Antibody Fv variants against the DED domain of human caspase-10

Target, the DED domain of human caspase-10: SFREKLLIIDSNLGVQDVENLKFLCIGLVPNKKLEKSSSASDVFEHLLAEDLLSEEDPFFLAELLYIIRQKKLLQHLNC

Starting Fv, with heavy (H:) and light (L:) chains each numbered sequentially: VH: QVQLVQSGAEVKKPGASVKVSCKASGYTFTNYAIHWVRQAPGQGLEWVGWIIPNKDLEFYAQKFRGRVTMTRDTSISTAYMELSRLRSDDTAVYYCARQDVWREKQSNYLDPWGRGTLVTVSS VL: QAVLTQPPSVSGAPGQRVTISCTGSSSKRGAVLSIHWYQQLPGTAPKLLIYENNKRPSGVPDRFSGSKSGTSASLAITGLQAEDEADYYCQSSLRYSPAVVFGGGTQLTVL

Predicted complex (target, then binder):
């Protein structure tokens, strides 16, 4: 499922990757929610809640993964 | 005060490269993004891309991918934009501008701007 | 296919009110965030005039104001003065991309 693919992506991201994702979401996800986020999965849930991510439209996440130099993980997204 | 001081005007031939610098002062360089925006003579503003110096992350407008490289040297609070394989239609004033990247709201406004660097590409 | 559309020019007499529109796309790919405005006097760099739709930075007179409703944003200038003659740009960021977009610019002439 899409949620399982997001978990696979999360499992391949390190601490610095998560910090970079949180940073790139400043201004799009409320800072209080970002401060509470400790994993990529936390960030993904906030993207889903803000309608910045869905199975049909994963392109924003795809661009974030590209920026943090995790291009290989795009294979898990429908893009 | 907060300032962005850019390198001087450049004259280049088609096919060459140019590297423009943007030295920041009056603030903590690593707390802000630097954007590059160009303006061809008599034309509007065209966004080229941004760099986040603290993270050394970059994002470029589609039109410039493959030809532009944005870098920085945090020890001297300076951002750089290099544009390669220059063409006559790259003639423009190239501005650097600062964005606060830690604001809670979606505040991607640019303040301040450098005074611009004229790059002229002619044979 | 401009994401932010501005009229190419507007004009007004001294003392009057003018408005400059900035119309965004209704498409998902063209959706934008807050609108910011810049004034560019002849031969100078752009200067932040309005940020986050309707906020003025320190030093910008209150005769400059901004608003946004849906996909339409507007910069209003009241008490028009000769020194207001400049180019005005709206700017935003795309909602679904880390990209920045500018409107095409509006040349304001003071008659």
């Amino acid at each position: 499922s899409f949620r399982e693919k997001l978990l696979i992506i999360d499992s391949n991201l390190g601490v610095q990757d998560v910090e970079n994702l949180k940073f790139l979401c400043i201004g799009l996800v409320p800072n209080k929610k970002l401060e509470k986020s400790s994993s990529a999965s936390d960030v993904f849930e906030h993207l889903l809640a803000e309608d910045l991510l869905s199975e049909e439209d994963p392109f924003f996440l795809a661009e974030l993964l590209y920026i943090i130099r995790q291009k290989k993980l795009l294979q898990h997204l429908n893009c | 005060q907060v300032q962005l001081v850019q390198s001087g005007a450049e004259v280049k031939k088609p096919g060459a490269s140019v590297k423009v610098s943007c030295k920041a002062s009056g603030y903590t360089f690593t707390n802000y993004a630097i954007h590059w925006v160009r303006q061809a003579p008599g034309q509007g503003l065209e966004w080229v891309g941004w760099i986040i110096p603290n993270k050394d992350l970059e994002f470029y407008a589609q039109k410039f991918r493959g030809r532009v490289t944005m870098t920085r040297d945090t020890s001297i609070s300076t951002a750089y934009m290099e544009l390669s394989r220059l063409r006559s239609d790259d003639t423009a004033v190239y501005y650097c501008a600062r964005q606060d990247v830690w604001r809670e709201k979606q505040s991607n406004y640019l303040d301040p701007w450098g005074r611009g660097t004229l790059v002229t590409v002619s044979s | 296919q401009a994401v932010l559309t501005q009229p190419p020019s507007v004009s007004g007499a001294p003392g009057q009110r003018v408005t400059i529109s900035c119309t965004g796309s209704s498409s998902k790919r063209g959706a934008v965030l807050s609108i910011h405005w810049y004034q560019q006097l002849p031969g100078t760099a752009p200067k932040l005039l309005i940020y986050e739709n309707n906020k003025r930075p320190s030093g910008v007179p209150d005769r400059f104001s901004g608003s946004k409703s849906g996909t339409s944003a507007s910069l209003a200038i009241t008490g028009l003065q000769a020194e207001d003659e400049a180019d005005y740009y709206c700017q935003s960021s795309l909602r679904y991309s880390p990209a920045v977009v500018f409107g095409g610019g509006t040349q304001l002439t003071v008659l």

All structures were computed, and every judgement of binding came from a prediction about the interface rather than from a measurement.

Candidate 1. The edit L:P98Q replaced a CDR-L3 proline that lay against target F60, E63 and I67. It was predicted to be very helpful and was carried forward. The glutamine hydrogen-bonded to the backbone of target L24 and packed against target E63, L64 and I67, while its own backbone bonded to E63. The gain probably came from hydrogen bonding that proline, with neither a polar side chain nor a backbone NH, could not supply.

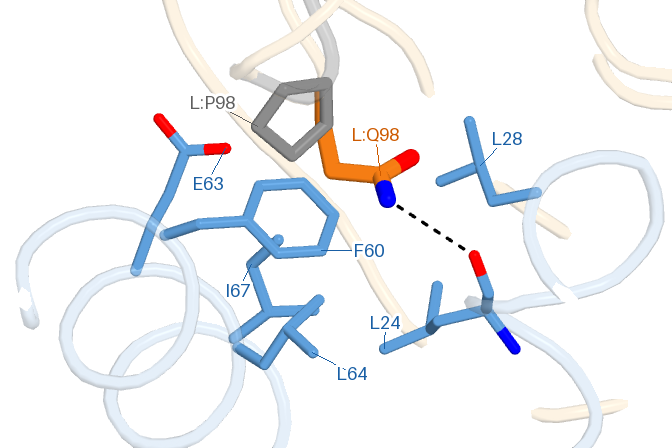
L:P98Q beside target L24, F60, E63, L64 and I67, with the old side chain gray, the new one orange and target residues blue. Dashes in these pictures mark polar contacts in a single prediction; the discussion ignores those that don't recur across predictions.

Candidate 2. H:K55R exchanged a CDR-H2 lysine resting on target F23 for arginine. The predicted effect was neutral, and the edit was not kept. The arginine stayed on target F23 and added a hydrogen bond to target N20, but H:W102 lost its packing on target F23 and I26. These changes may have offset each other.

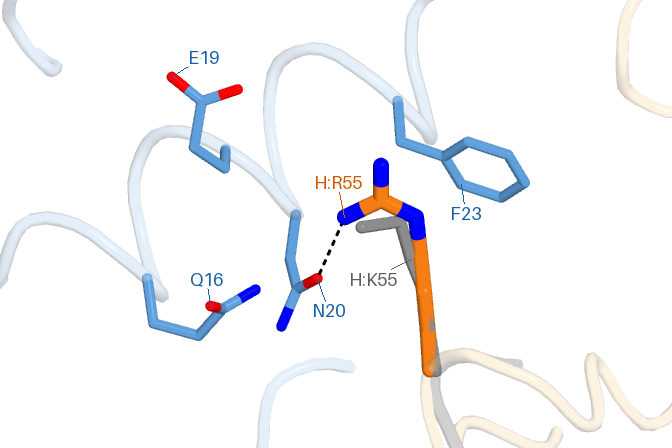
H:K55R with target Q16, E19, N20 and F23.

Candidate 3. H:F59R was combined with L:Y96L. The CDR-H2 phenylalanine had contacted target E63 and I67, and the CDR-L3 tyrosine target L52. The pair was predicted to be very harmful and was dropped. The arginine formed a salt bridge with target E63 and still met I67, while the leucine lay on target F60 and E63. Both L:S97 and L:Q98 lost their hydrogen bonds to target E63, and L:K28 lost its salt bridge to target D57. Disturbance around E63 was a plausible cause, though neither edit could be blamed alone.

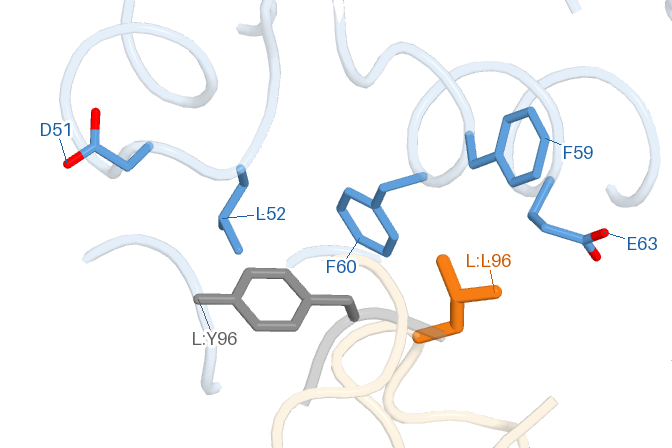
L:Y96L with target L52, F60 and E63.

Candidate 4. H:F59H, H:E104L and L:Y96M were made together. H:F59 had touched target E63 and I67, H:E104 in CDR-H3 target G27, and L:Y96 target L52. Predicted to be harmless but no improvement, the set was not retained. Histidine kept both packing contacts and hydrogen-bonded to target E63, methionine stayed on target L52, and leucine only grazed target F23 and L24. The largely preserved packing at H:59 and L:96 may explain the tolerance.

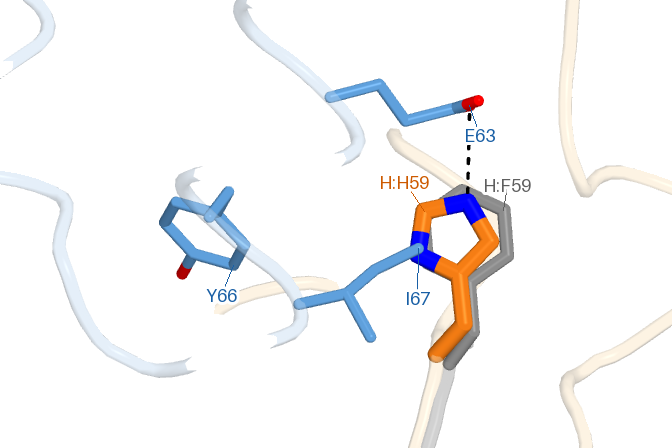
H:F59H with target E63, Y66 and I67.

Candidate 5. H:Q106R altered a CDR-H3 glutamine with no consistent target contact, and L:Y96R replaced the tyrosine on target L52. Together they were predicted to be slightly helpful, and this became the best design so far. H:R106 hydrogen-bonded to the backbone of target L24. L:R96 bonded to the backbone of target D51 and formed salt bridges with D51 and D57, while L:K28 switched from target D57 to D51. Long, basic side chains suit backbone carbonyls and acidic loops, but either edit could have supplied the small gain.

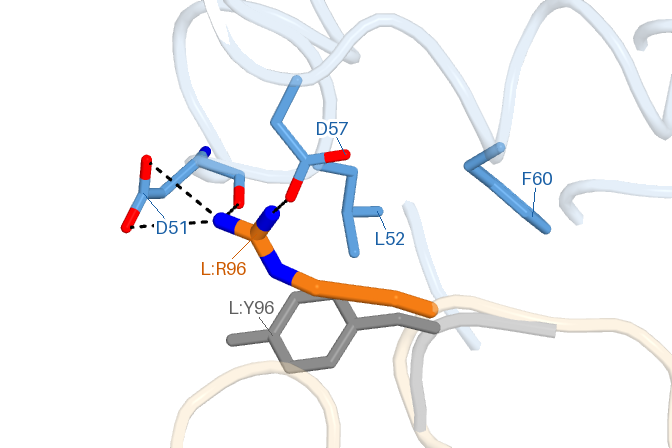
L:Y96R with target D51, L52, D57 and F60.

Candidate 6. H:F59R, this time alone, removed the ring lying on target E63 and I67. The edit was predicted to be harmful, so phenylalanine stayed. Arginine touched both residues and added a salt bridge to target E63, but contacts were lost between H:V101 and target F23, H:R106 and target L24, and L:Q98 and target F60. H:R65 also came near the like-charged target K71. With histidine tolerated in candidate 4, the site seemed to prefer a compact ring to a long, charged chain.

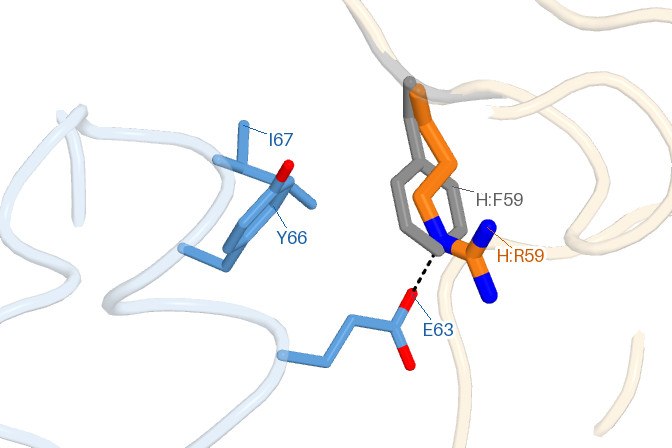
H:F59R with target E63, Y66 and I67.

Candidate 7. H:I52D and H:W102S replaced a CDR-H2 isoleucine packed against target F23 and a CDR-H3 tryptophan that only brushed target I26. The combination was predicted to be very harmful and was discarded. No reliable placement on the target emerged, so new contacts could not be assigned. Losing two hydrophobic side chains may have removed cover from the target surface or support from the binder's loops.

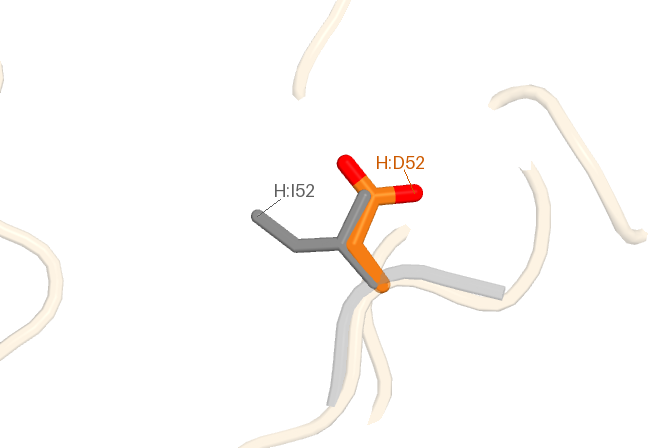
H:I52D, with the old binder laid onto the new pose and no target residue near enough to draw.

Candidate 8. H:K55R was paired with L:R96E. The lysine had rested on target F23, and the arginine had formed salt bridges with target D51 and D57. The prediction was neutral, and the best design so far stood. H:R55 kept target F23 and bonded to target N20, while L:E96 lay on target L52, close to the like-charged D57. L:K28 moved its salt bridge back to target D57, which may have cushioned the charge reversal.

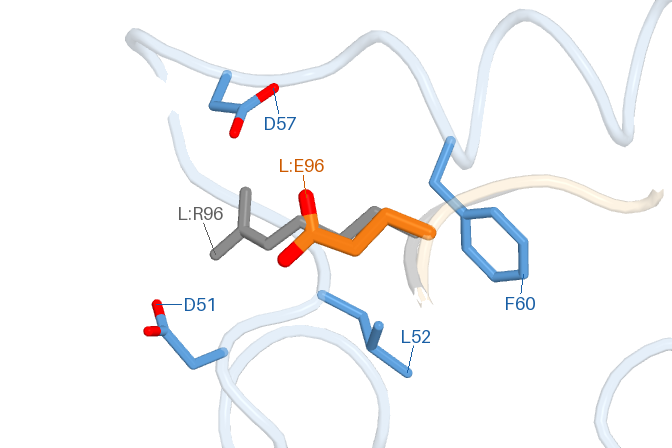
L:R96E with target D51, L52, D57 and F60.

Candidate 9. H:I52D and H:K55R changed two residues lying on target F23, and L:S93K changed a CDR-L3 serine without a lasting target contact. The three were predicted to be slightly helpful and were all carried forward. H:D52 and H:R55 both remained against target F23, and L:K93 just reached target L28. H:W50 gained packing on target L24, while H:R106 lost its bond to that residue's backbone. No single edit could be credited. Since aspartate was tolerated here, the loss in candidate 7 more likely involved H:W102S, alone or in combination.

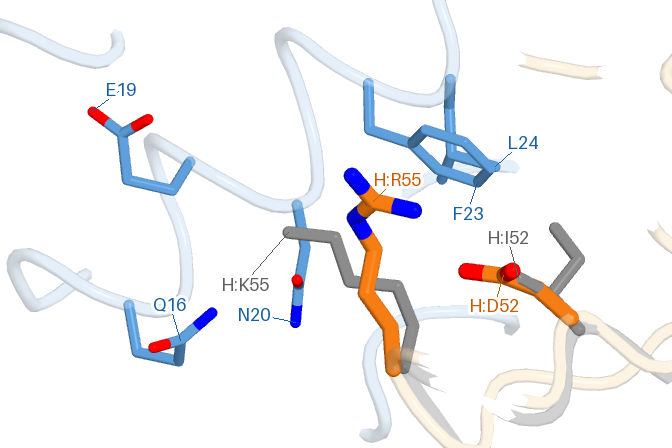
H:K55R and H:I52D with target N20, F23 and L24.

Candidate 10. H:W50F put a smaller ring in place of the CDR-H2 tryptophan spanning target L24 and I67. A harmful effect was predicted, and tryptophan was retained. Phenylalanine met target F23 instead, H:R55 shifted from target F23 to N20, and L:S97 lost its hydrogen bond to target E63. The larger indole was probably needed to cover both hydrophobic residues and keep its neighbours in position.

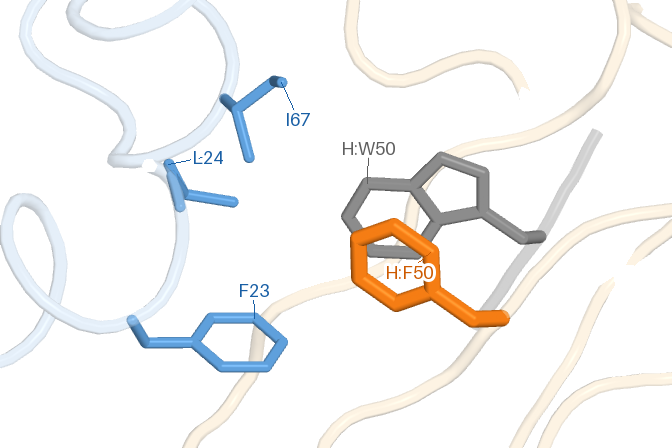
H:W50F with target F23, L24 and I67.

Candidate 11. L:R96V removed the arginine that paired with target D51 and D57 and touched target L52. This was predicted to be harmless, though without benefit, and was not adopted. Valine made only glancing contact with target L52 and F60, while L:K28 picked up target D57 and the backbone of D51. As in candidate 8, the arginine's salt bridges appeared dispensable, perhaps because that lysine could serve the same acidic loop.

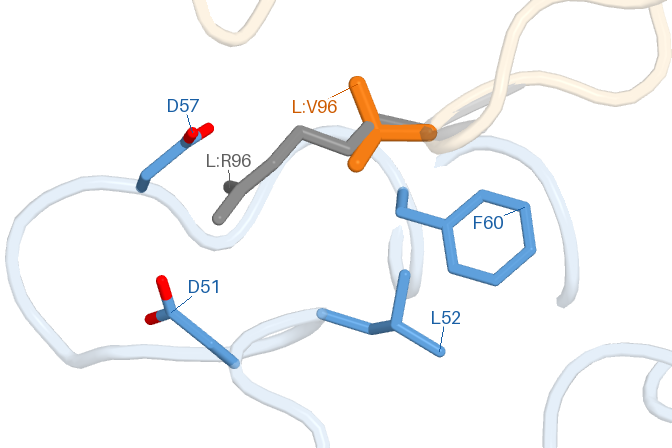
L:R96V with target D51, L52, D57 and F60.

Candidate 12. L:V100F enlarged a CDR-L3 residue that had no persistent contact with the target. Predicted to be slightly helpful, it joined the best design so far. The phenylalanine made no regular target contact either, so the contacts did not explain the gain. An effect on the loop's own packing was possible.

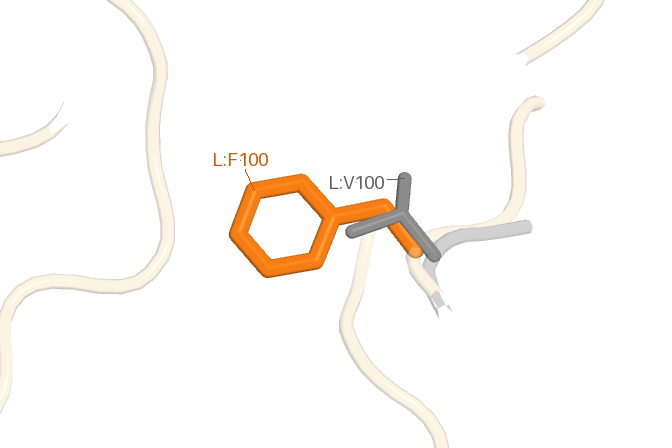
L:V100F, with no target residue near enough to draw.

Candidate 13. L:S34G removed the side chain of a CDR-L1 serine that did not consistently reach the target. The edit was predicted to be neutral and was left out. Glycine likewise had no stable target partner, which fitted the result, and a new contact between H:E104 and target N31 brought no evident benefit.

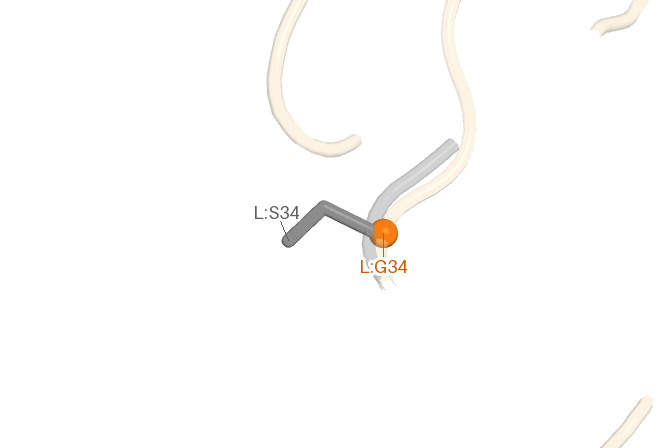
L:S34G, with no target residue within drawing range.

Candidate 14. L:Q98F replaced the glutamine that hydrogen-bonded to the backbone of target L24 and sat among target L24, F60, L64 and I67. It was predicted to be harmful, and glutamine remained. Phenylalanine kept all of that packing and the bond from its own backbone to target E63, but lost the bond to L24. Since proline also lacked that bond and fared worse than glutamine, this hydrophobic site probably rewarded a side chain able to satisfy a backbone polar group within it.

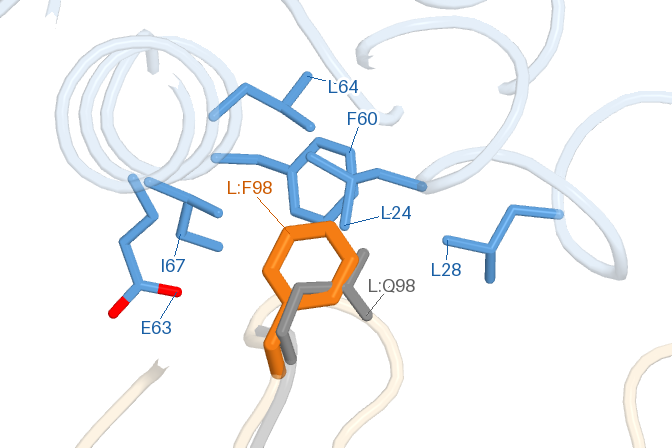
L:Q98F with target L24, F60, E63, L64 and I67.

Candidate 15. H:E58M changed the CDR-H2 glutamate that formed a salt bridge with target R69. The prediction showed it to be neither helpful nor harmful, and it was not kept. Methionine only skimmed target I67 and R69. The salt bridge apparently contributed little, as is common where water competes for both charges.

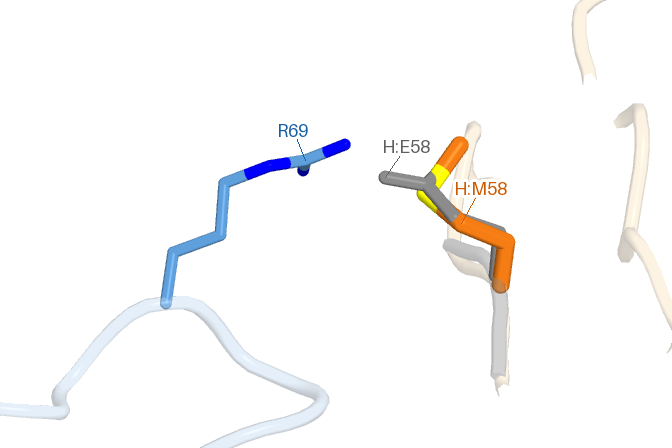
H:E58M with target R69.

Candidate 16. H:E104S replaced a CDR-H3 glutamate lying near the like-charged target E35. Its predicted effect was neutral, leaving the best design so far unchanged. The serine's backbone hydrogen-bonded to target N31, and H:R106 moved its hydrogen bond from the backbone of target F23 to that of L24. H:W50 lost target I67 and H:D52 lost target F23, so any relief of repulsion may have been small or offset by poorer packing.

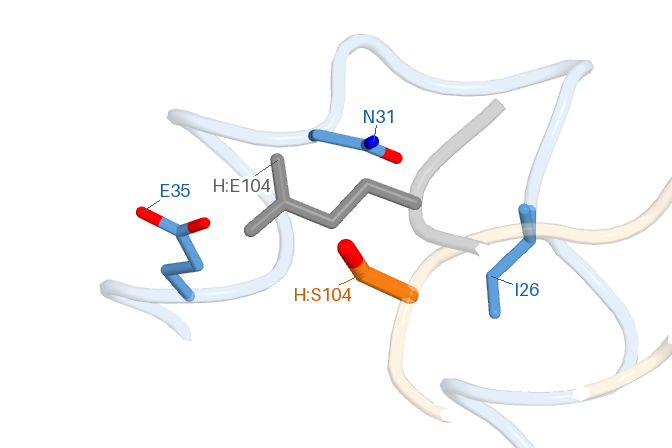
H:E104S with target I26, N31 and E35.

The best design overall was candidate 12, which carried H:I52D, H:K55R, H:Q106R, L:S93K, L:Y96R, L:P98Q and L:V100F. It was predicted to bind far better than the starting Fv, and its interface was modelled with confidence.

Final sequence: VH: QVQLVQSGAEVKKPGASVKVSCKASGYTFTNYAIHWVRQAPGQGLEWVGWIDPNRDLEFYAQKFRGRVTMTRDTSISTAYMELSRLRSDDTAVYYCARQDVWREKRSNYLDPWGRGTLVTVSS VL: QAVLTQPPSVSGAPGQRVTISCTGSSSKRGAVLSIHWYQQLPGTAPKLLIYENNKRPSGVPDRFSGSKSGTSASLAITGLQAEDEADYYCQSKLRRSQAFVFGGGTQLTVL

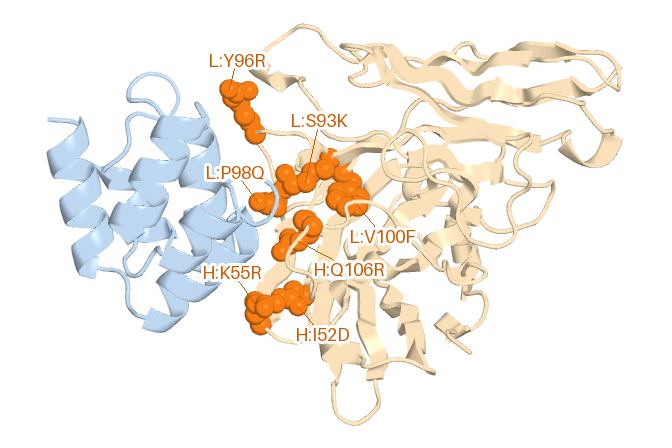
The whole final complex, with the target pale blue, the binder pale orange and side chains that differ from the start as orange spheres.

The predictions favored a binder centred on the helical surface formed by target F23, L24, F60, E63, L64 and I67. The clearest preference was for glutamine at L:98, which combined packing with a hydrogen bond to the backbone of target L24. Alongside it, they favored a large aromatic at H:50 across target L24 and I67, and a ring at H:59 against target E63 and I67. Hydrogen bonds from L:S97 and the L:98 backbone held target E63, while H:D52, H:R55, H:V101 and H:R106 covered target F23 with varied side chains.

Charge pairs with the target's loops mattered less, as those made by L:96 and H:58 could each be removed at little predicted cost. The choices to avoid, according to the predictions, were proline or phenylalanine at L:98, phenylalanine at H:50, arginine at H:59 despite its added salt bridge, and the pairing of H:I52D with H:W102S.